The target is the RNA polymerase sigma factor 70 region 4 type 2 domain-containing protein from Micromonospora globispora.

Target sequence: MTYEEALDLLPVRYAQALHLRRLGCDEQAIAAELAVEPAAVGPMLQLAEAKLARLLAEPAEVAPSEGRGLQSPPEV

Starting minibinder: SEEERARLRAVAEARAREVLRANLSPEEFPDEDRFELYETEDGYFLADYEDEDKGFIYLIALSPNGEVIFSGLIEYPPAQ

Predicted starting complex, target first:
């Protein structure tokens, strides 16, 4: 899976934030473009990167400690 | 210490859910399948609730001790 294919799987706001950062926009510019609070941009980028890394990375590395949600199985 | 990490994660998750209930109506937070929690390498927790149909993401950052560092709503136009 390519980086760009993984970006297409992210929620739109996360993909937009990563794209703007890749273009060289700082957090203030990203906040202005997306109309979000500057304080939200850092957490947005971290969440976007975590979601992207999960899509690109091998799933077996740290299965017990991944931030995949509740302790119950993530799928039926 | 693994028990402590599991307890810290559970505390962080419970805190994130409390924040969501305080800031989203039951109609906005009916579907727990949209909730995810991530642990970073630094031990912080990041959680979000994503609803593209309603056009928002609610995101939460928590310290290793489960204290809320940031929480906020991100709105965008609903998907059509």
């Amino acid at each position: 899976m390519t980086y760009e294919e993984a970006l297409d799987l992210l929620p739109v706001r996360y993909a937009q934030a990563l794209h703007l950062r890749r273009l060289g926009c700082d957090e203030q510019a990203i906040a202005a473009e997306l109309a979000v609070e500057p304080a939200a941009v850092g957490p947005m980028l971290q969440l976007a990167e975590a979601k992207l890394a999960r899509l690109l990375a091998e799933p077996a590395e740290v299965a017990p400690s991944e931030g995949r949600g509740l302790q119950s199985p993530p799928e039926v | 210490s693994e028990e402590e990490r599991a307890r810290l994660r559970a505390v962080a998750e419970a805190r994130a859910r409390e924040v969501l209930r305080a800031n989203l109506s039951p109609e906005e937070f009916p579907d727990e399948d949209r909730f995810e929690l991530y642990e970073t390498e630094d031990g912080y927790f990041l959680a979000d609730y994503e609803d593209e149909d309603k056009g928002f993401i609610y995101l939460i950052a928590l310290s290793p001790n489960g204290e809320v560092i940031f929480s906020g709503l991100i709105e965008y136009p609903p998907a059509q």

All structures and binding outcomes here are predictions, with no experiment behind them.

The first variant combines R9Q, at a helix position without steady target contact, with I74V in strand 4, where isoleucine rests against target R13, V36 and M44. Put simply, the pair is predicted to leave the binder sticking about as before, so the starting design remains the current lead. The shorter valine keeps target R13 and M44 but loses V36, an apparently tolerable trim.

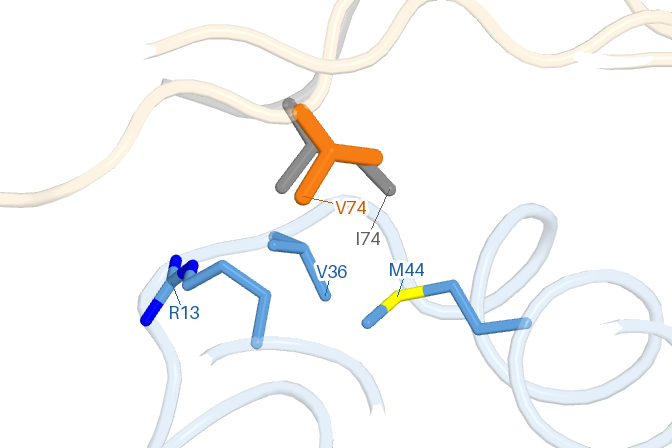
I74V beside target R13, V36 and M44, with the old side chain gray, the new one orange and target residues blue. These views use one predicted model apiece and draw its polar contacts as dashes; the discussion ignores those that don't recur across predictions.

Next come A47G in strand 2, where alanine grazes target L47, and L59F in strand 3, where leucine meets target P43, M44 and L47. With these in place, the target is modelled as less well engaged than by the current lead, and both are dropped. F59 contacts target A40 and P43, giving up M44 and L47. The ring may fit poorly, or glycine may loosen the strand.

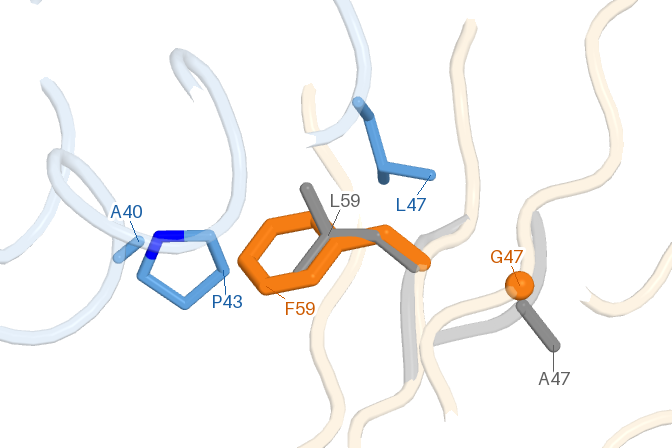
L59F and A47G near target A40, P43 and L47, with the old binder laid onto the new pose.

E50R replaces a strand 2 glutamate that touches target P11 and pairs with K51, while F70G removes a strand 4 ring covering target A39, A40 and P43. For predicted binding, the pair is highly detrimental and is discarded. No reliable docking emerges. Charge repulsion and lost hydrophobic contact are both plausible causes.

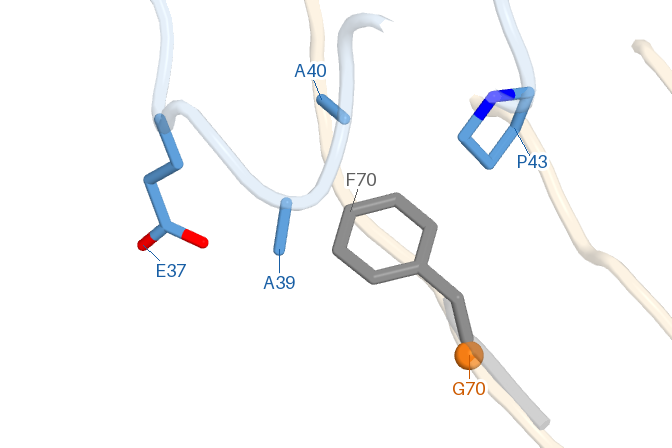
F70G laid onto the earlier pose, near target E37, A39, A40 and P43.

Y38D replaces a strand 1 tyrosine that lies across target L47, A50, K51 and R54 and hydrogen bonds to K51. It comes with E52L, in a loop skimming target P11 and V12. Swapping these in is expected to give a far weaker binder, so neither is kept. The binder cannot be placed with confidence, perhaps because aspartate lacks the ring's broad surface.

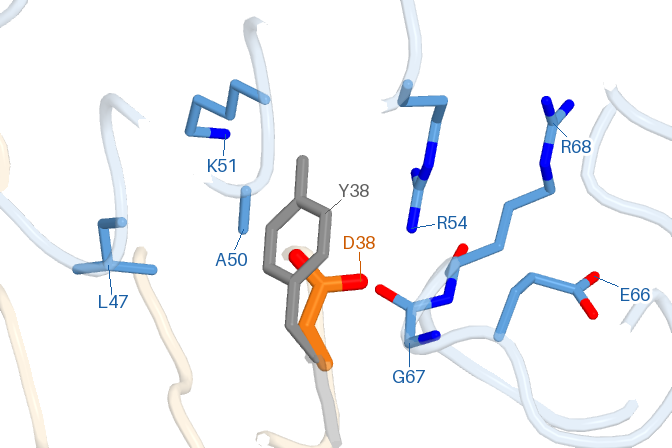
Y38D laid onto the earlier pose, near target L47, A50, K51 and R54.

T40R alters a strand 1 residue with no lasting target contact, and F70Y adds a hydroxyl to the ring over target A39, A40 and P43. Together they make the binder stick more tightly in the prediction, and this variant becomes the current lead. R40 hydrogen bonds to target Q46, while Y70 retains the ring contacts and hydrogen bonds to target E37. Either new bond could account for the gain.

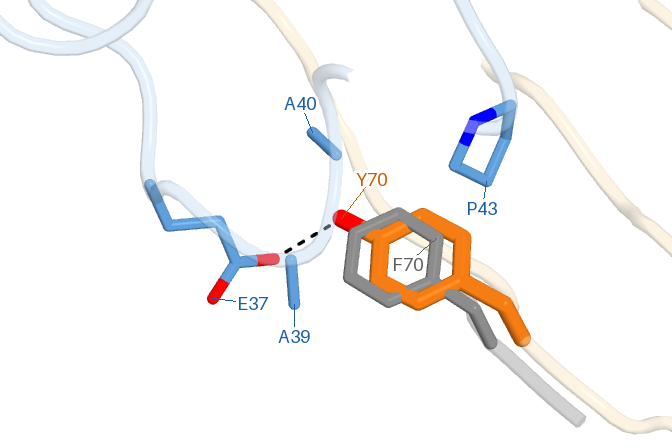
F70Y beside target E37, A39, A40 and P43.

In strand 1, L37W changes a residue whose backbone hydrogen bonds to target R54, and Y38D removes the ring spanning target L47, A50, K51 and R54. With both in place, modelled engagement is far worse, and the current lead stands. W37 has no steady contact, and D38 only brushes target Q46, L47 and A50. Losing the ring is again a likely cause, though tryptophan may contribute.

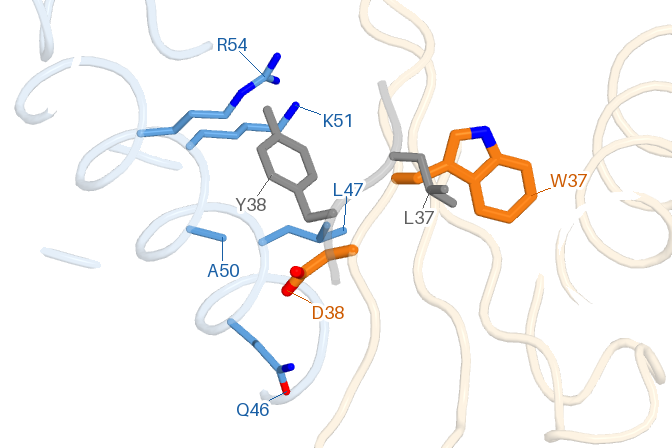
Y38D and L37W near target Q46, L47, A50, K51 and R54.

E50V changes the glutamate against target P11, and I57M changes a strand 3 isoleucine against target Y14. For computed binding, the pair is beneficial and joins the current lead. V50 stays on target P11, while M57 reaches both R13 and Y14. Valine may suit the nonpolar proline, and flexible methionine may settle more closely against its neighbors.

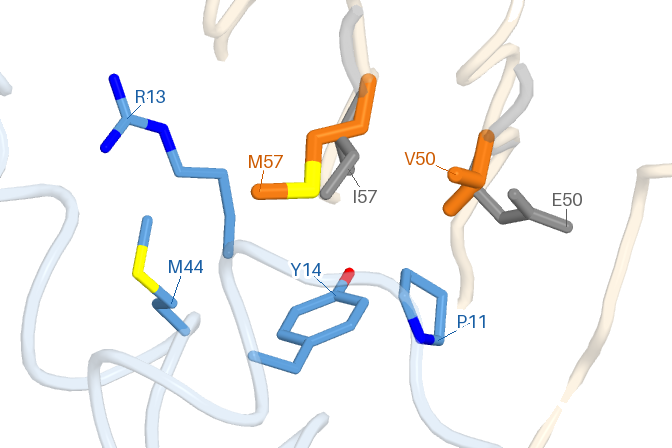
I57M and E50V beside target P11, R13, Y14 and M44.

E36Q neutralizes a strand 1 glutamate paired with target R54. E52R reverses the charge of a loop residue that touches target P11 and hydrogen bonds to the V12 backbone. These swaps are predicted to leave a much weaker binder and are dropped. No dependable bound arrangement appears, possibly because removing two acids disfavors a site bearing several basic residues.

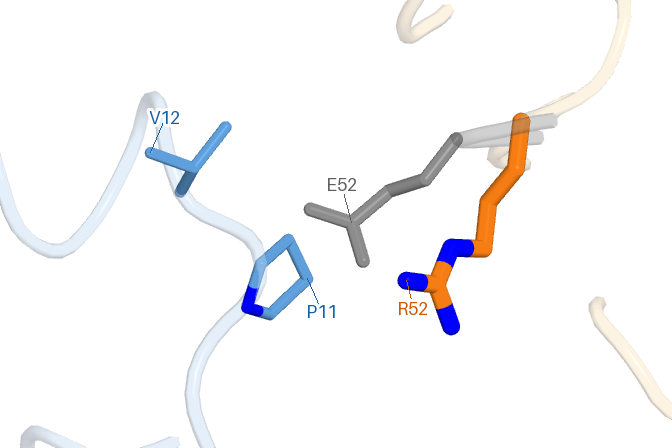
E52R laid onto the earlier pose, near target P11 and V12.

V50M lengthens the side chain on target P11, and M57E puts a charge where methionine meets target R13 and Y14. Put simply, the binder is expected to stick less tightly, so V50 and M57 stay. M50 still touches target P11, and E57 hydrogen bonds to target Y14 but leaves R13. Binder D48 loses its own bond to that tyrosine, suggesting that the acids compete.

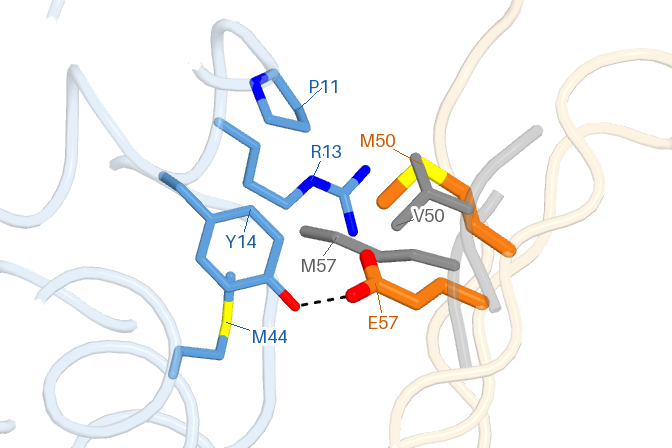
M57E and V50M beside target P11, R13, Y14 and M44.

A47L enlarges the binder alanine that grazes target L47, while E52D shortens the loop acid at target P11 and V12. With these in place, predicted engagement falls below that of the current lead, and the variant is set aside. Both positions keep their contacts, which leaves the decline unexplained.

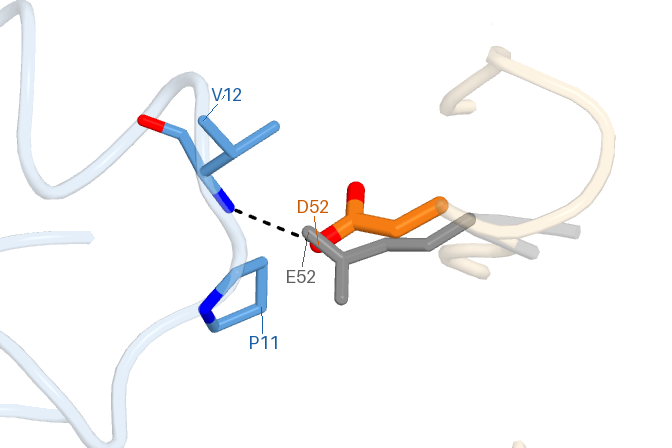
E52D beside target P11 and V12.

E52D, at target P11 and V12, is now paired with L59V, which shortens the leucine on target P43, M44 and L47. This combination benefits modelled binding and becomes the current lead. D52 keeps the backbone bond and packs against both target P11 and V12. V59 releases target M44, which binder M57 picks up. Such repacking may help, although neither change is tested alone.

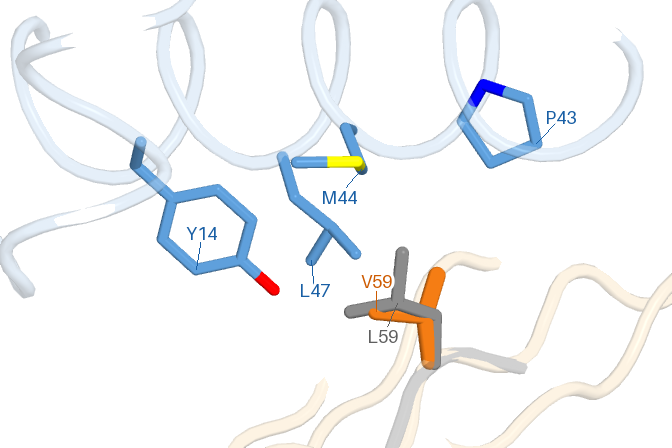
L59V near target Y14, P43, M44 and L47, with the old binder laid onto the new pose.

E36Q removes the charge bridging target K51 and R54, and Y70P replaces the tyrosine on target E37, A39, A40 and P43. Swapping them in gives a far weaker predicted binder, and neither is retained. No convincing complex forms in the model. Beyond the lost salt bridges and ring, proline may disrupt strand 4.

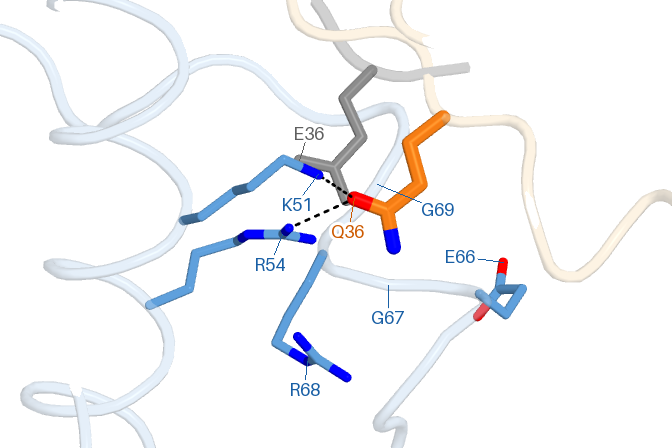
E36Q near target K51 and R54.

Y38F takes the hydroxyl off the ring on target L47, A50, K51 and R54, while V59M extends the valine on target P43 and L47. The binder is predicted to stick much as before, and the current lead is unchanged. F38 keeps the same partners, suggesting the hydroxyl is dispensable. M59 adds target A40 and M44, perhaps offset by binder I74 losing M44.

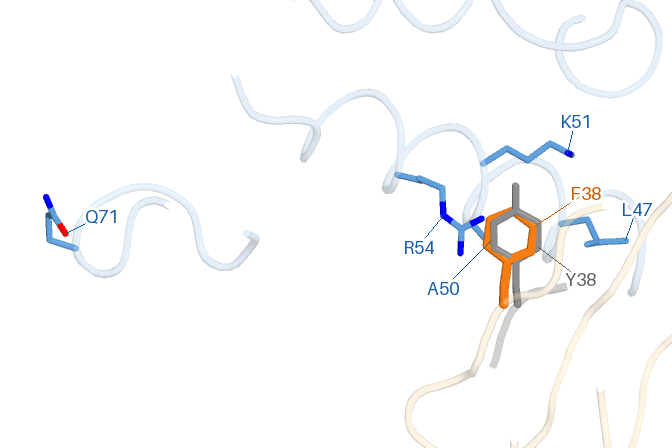
Y38F beside target L47, A50, K51 and R54.

Y38F, on the same target patch, next accompanies E41P, at a loop position lacking steady contact. With these in place, the target is modelled as about equally well engaged, and neither is adopted. Phenylalanine again preserves the packing, and P41 gains no contact, which probably explains the similarity.

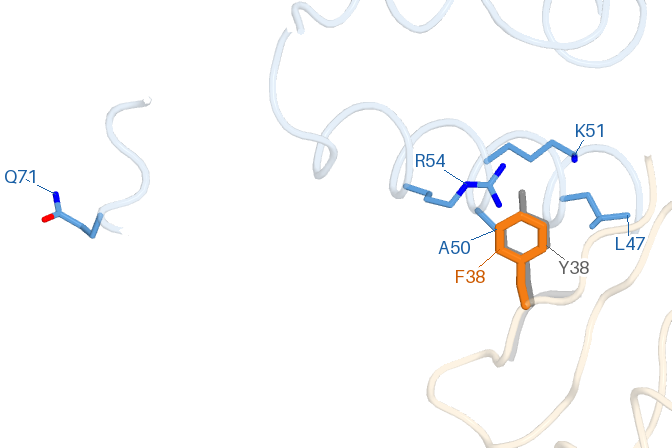
Y38F with target L47, A50, K51, R54 and Q71.

E39S in strand 1 and E41P in the loop replace two glutamates that make no consistent target contact. For predicted binding, the pair is roughly neutral and is not carried forward. Neither new residue engages the target. Binder R40 loses its hydrogen bond to target Q46, hinting that this bond is not essential.

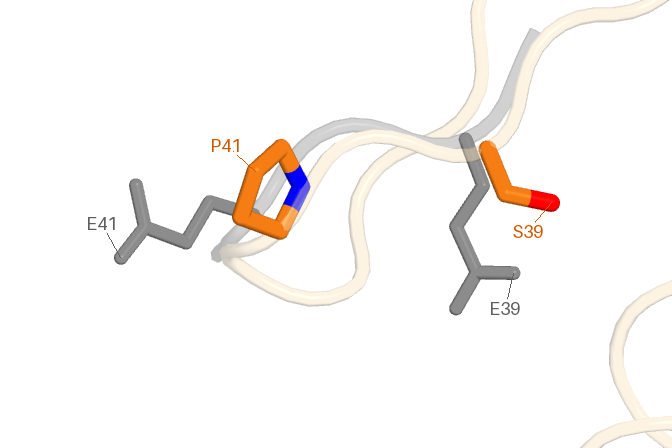
E39S and E41P, with no target residue close enough to draw.

E36D shortens the acid paired with target K51 and R54, and V50F enlarges the valine on target P11. These swaps are expected to leave a far weaker binder and are discarded. D36 keeps both salt bridges and F50 touches target P11, but binder D52 loses its packing on P11, and binder M57 loses target M44. Crowding by phenylalanine is possible, though the contacts hardly explain so large a drop.

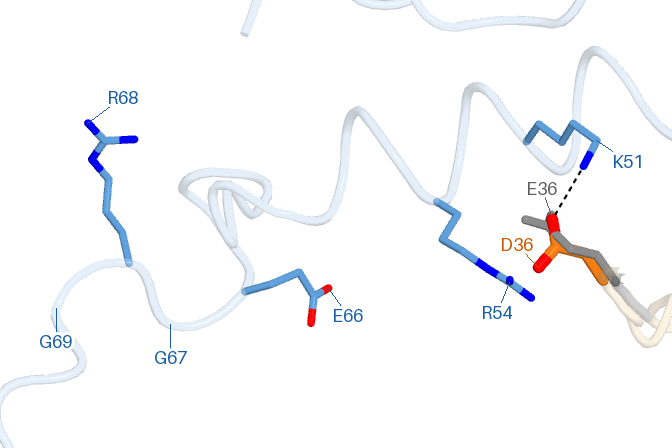
E36D near target K51 and R54.

The best design carries T40R, E50V, E52D, I57M, L59V and F70Y, and is predicted to bind far better than the start, through a confidently modelled interface.

Final sequence: SEEERARLRAVAEARAREVLRANLSPEEFPDEDRFELYEREDGYFLADYVDDDKGFMYVIALSPNGEVIYSGLIEYPPAQ

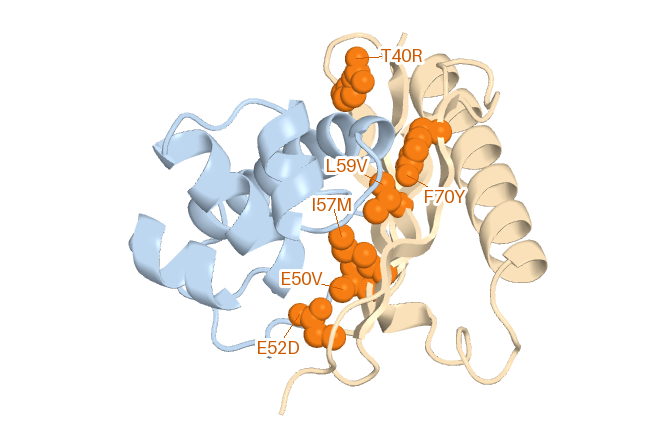
The final complex, with the target pale blue, the binder pale orange and side chains that differ from the start as orange spheres.

The predictions favor a binder sheet that combines nonpolar packing with well-placed acids. Binder position 38 suits tyrosine or phenylalanine over target L47, A50, K51 and R54, and position 70 suits a tyrosine that covers target A39, A40 and P43 while bonding to E37. Binder L46, V50, M57, V59 and I74 supply further packing, with methionine also tolerated at 59. Among the binder's acids, E36 pairs with target K51 and R54, D48 meets target Y14 and K51, and D52 bonds to the target V12 backbone.

Because changes come in pairs, individual blame is uncertain. The predictions nevertheless disfavor variants that remove the ring at binder position 38 or 70, lose the acid at 36 or 52, put glutamate at 57 or phenylalanine at 59, or place a bulky side chain at 50.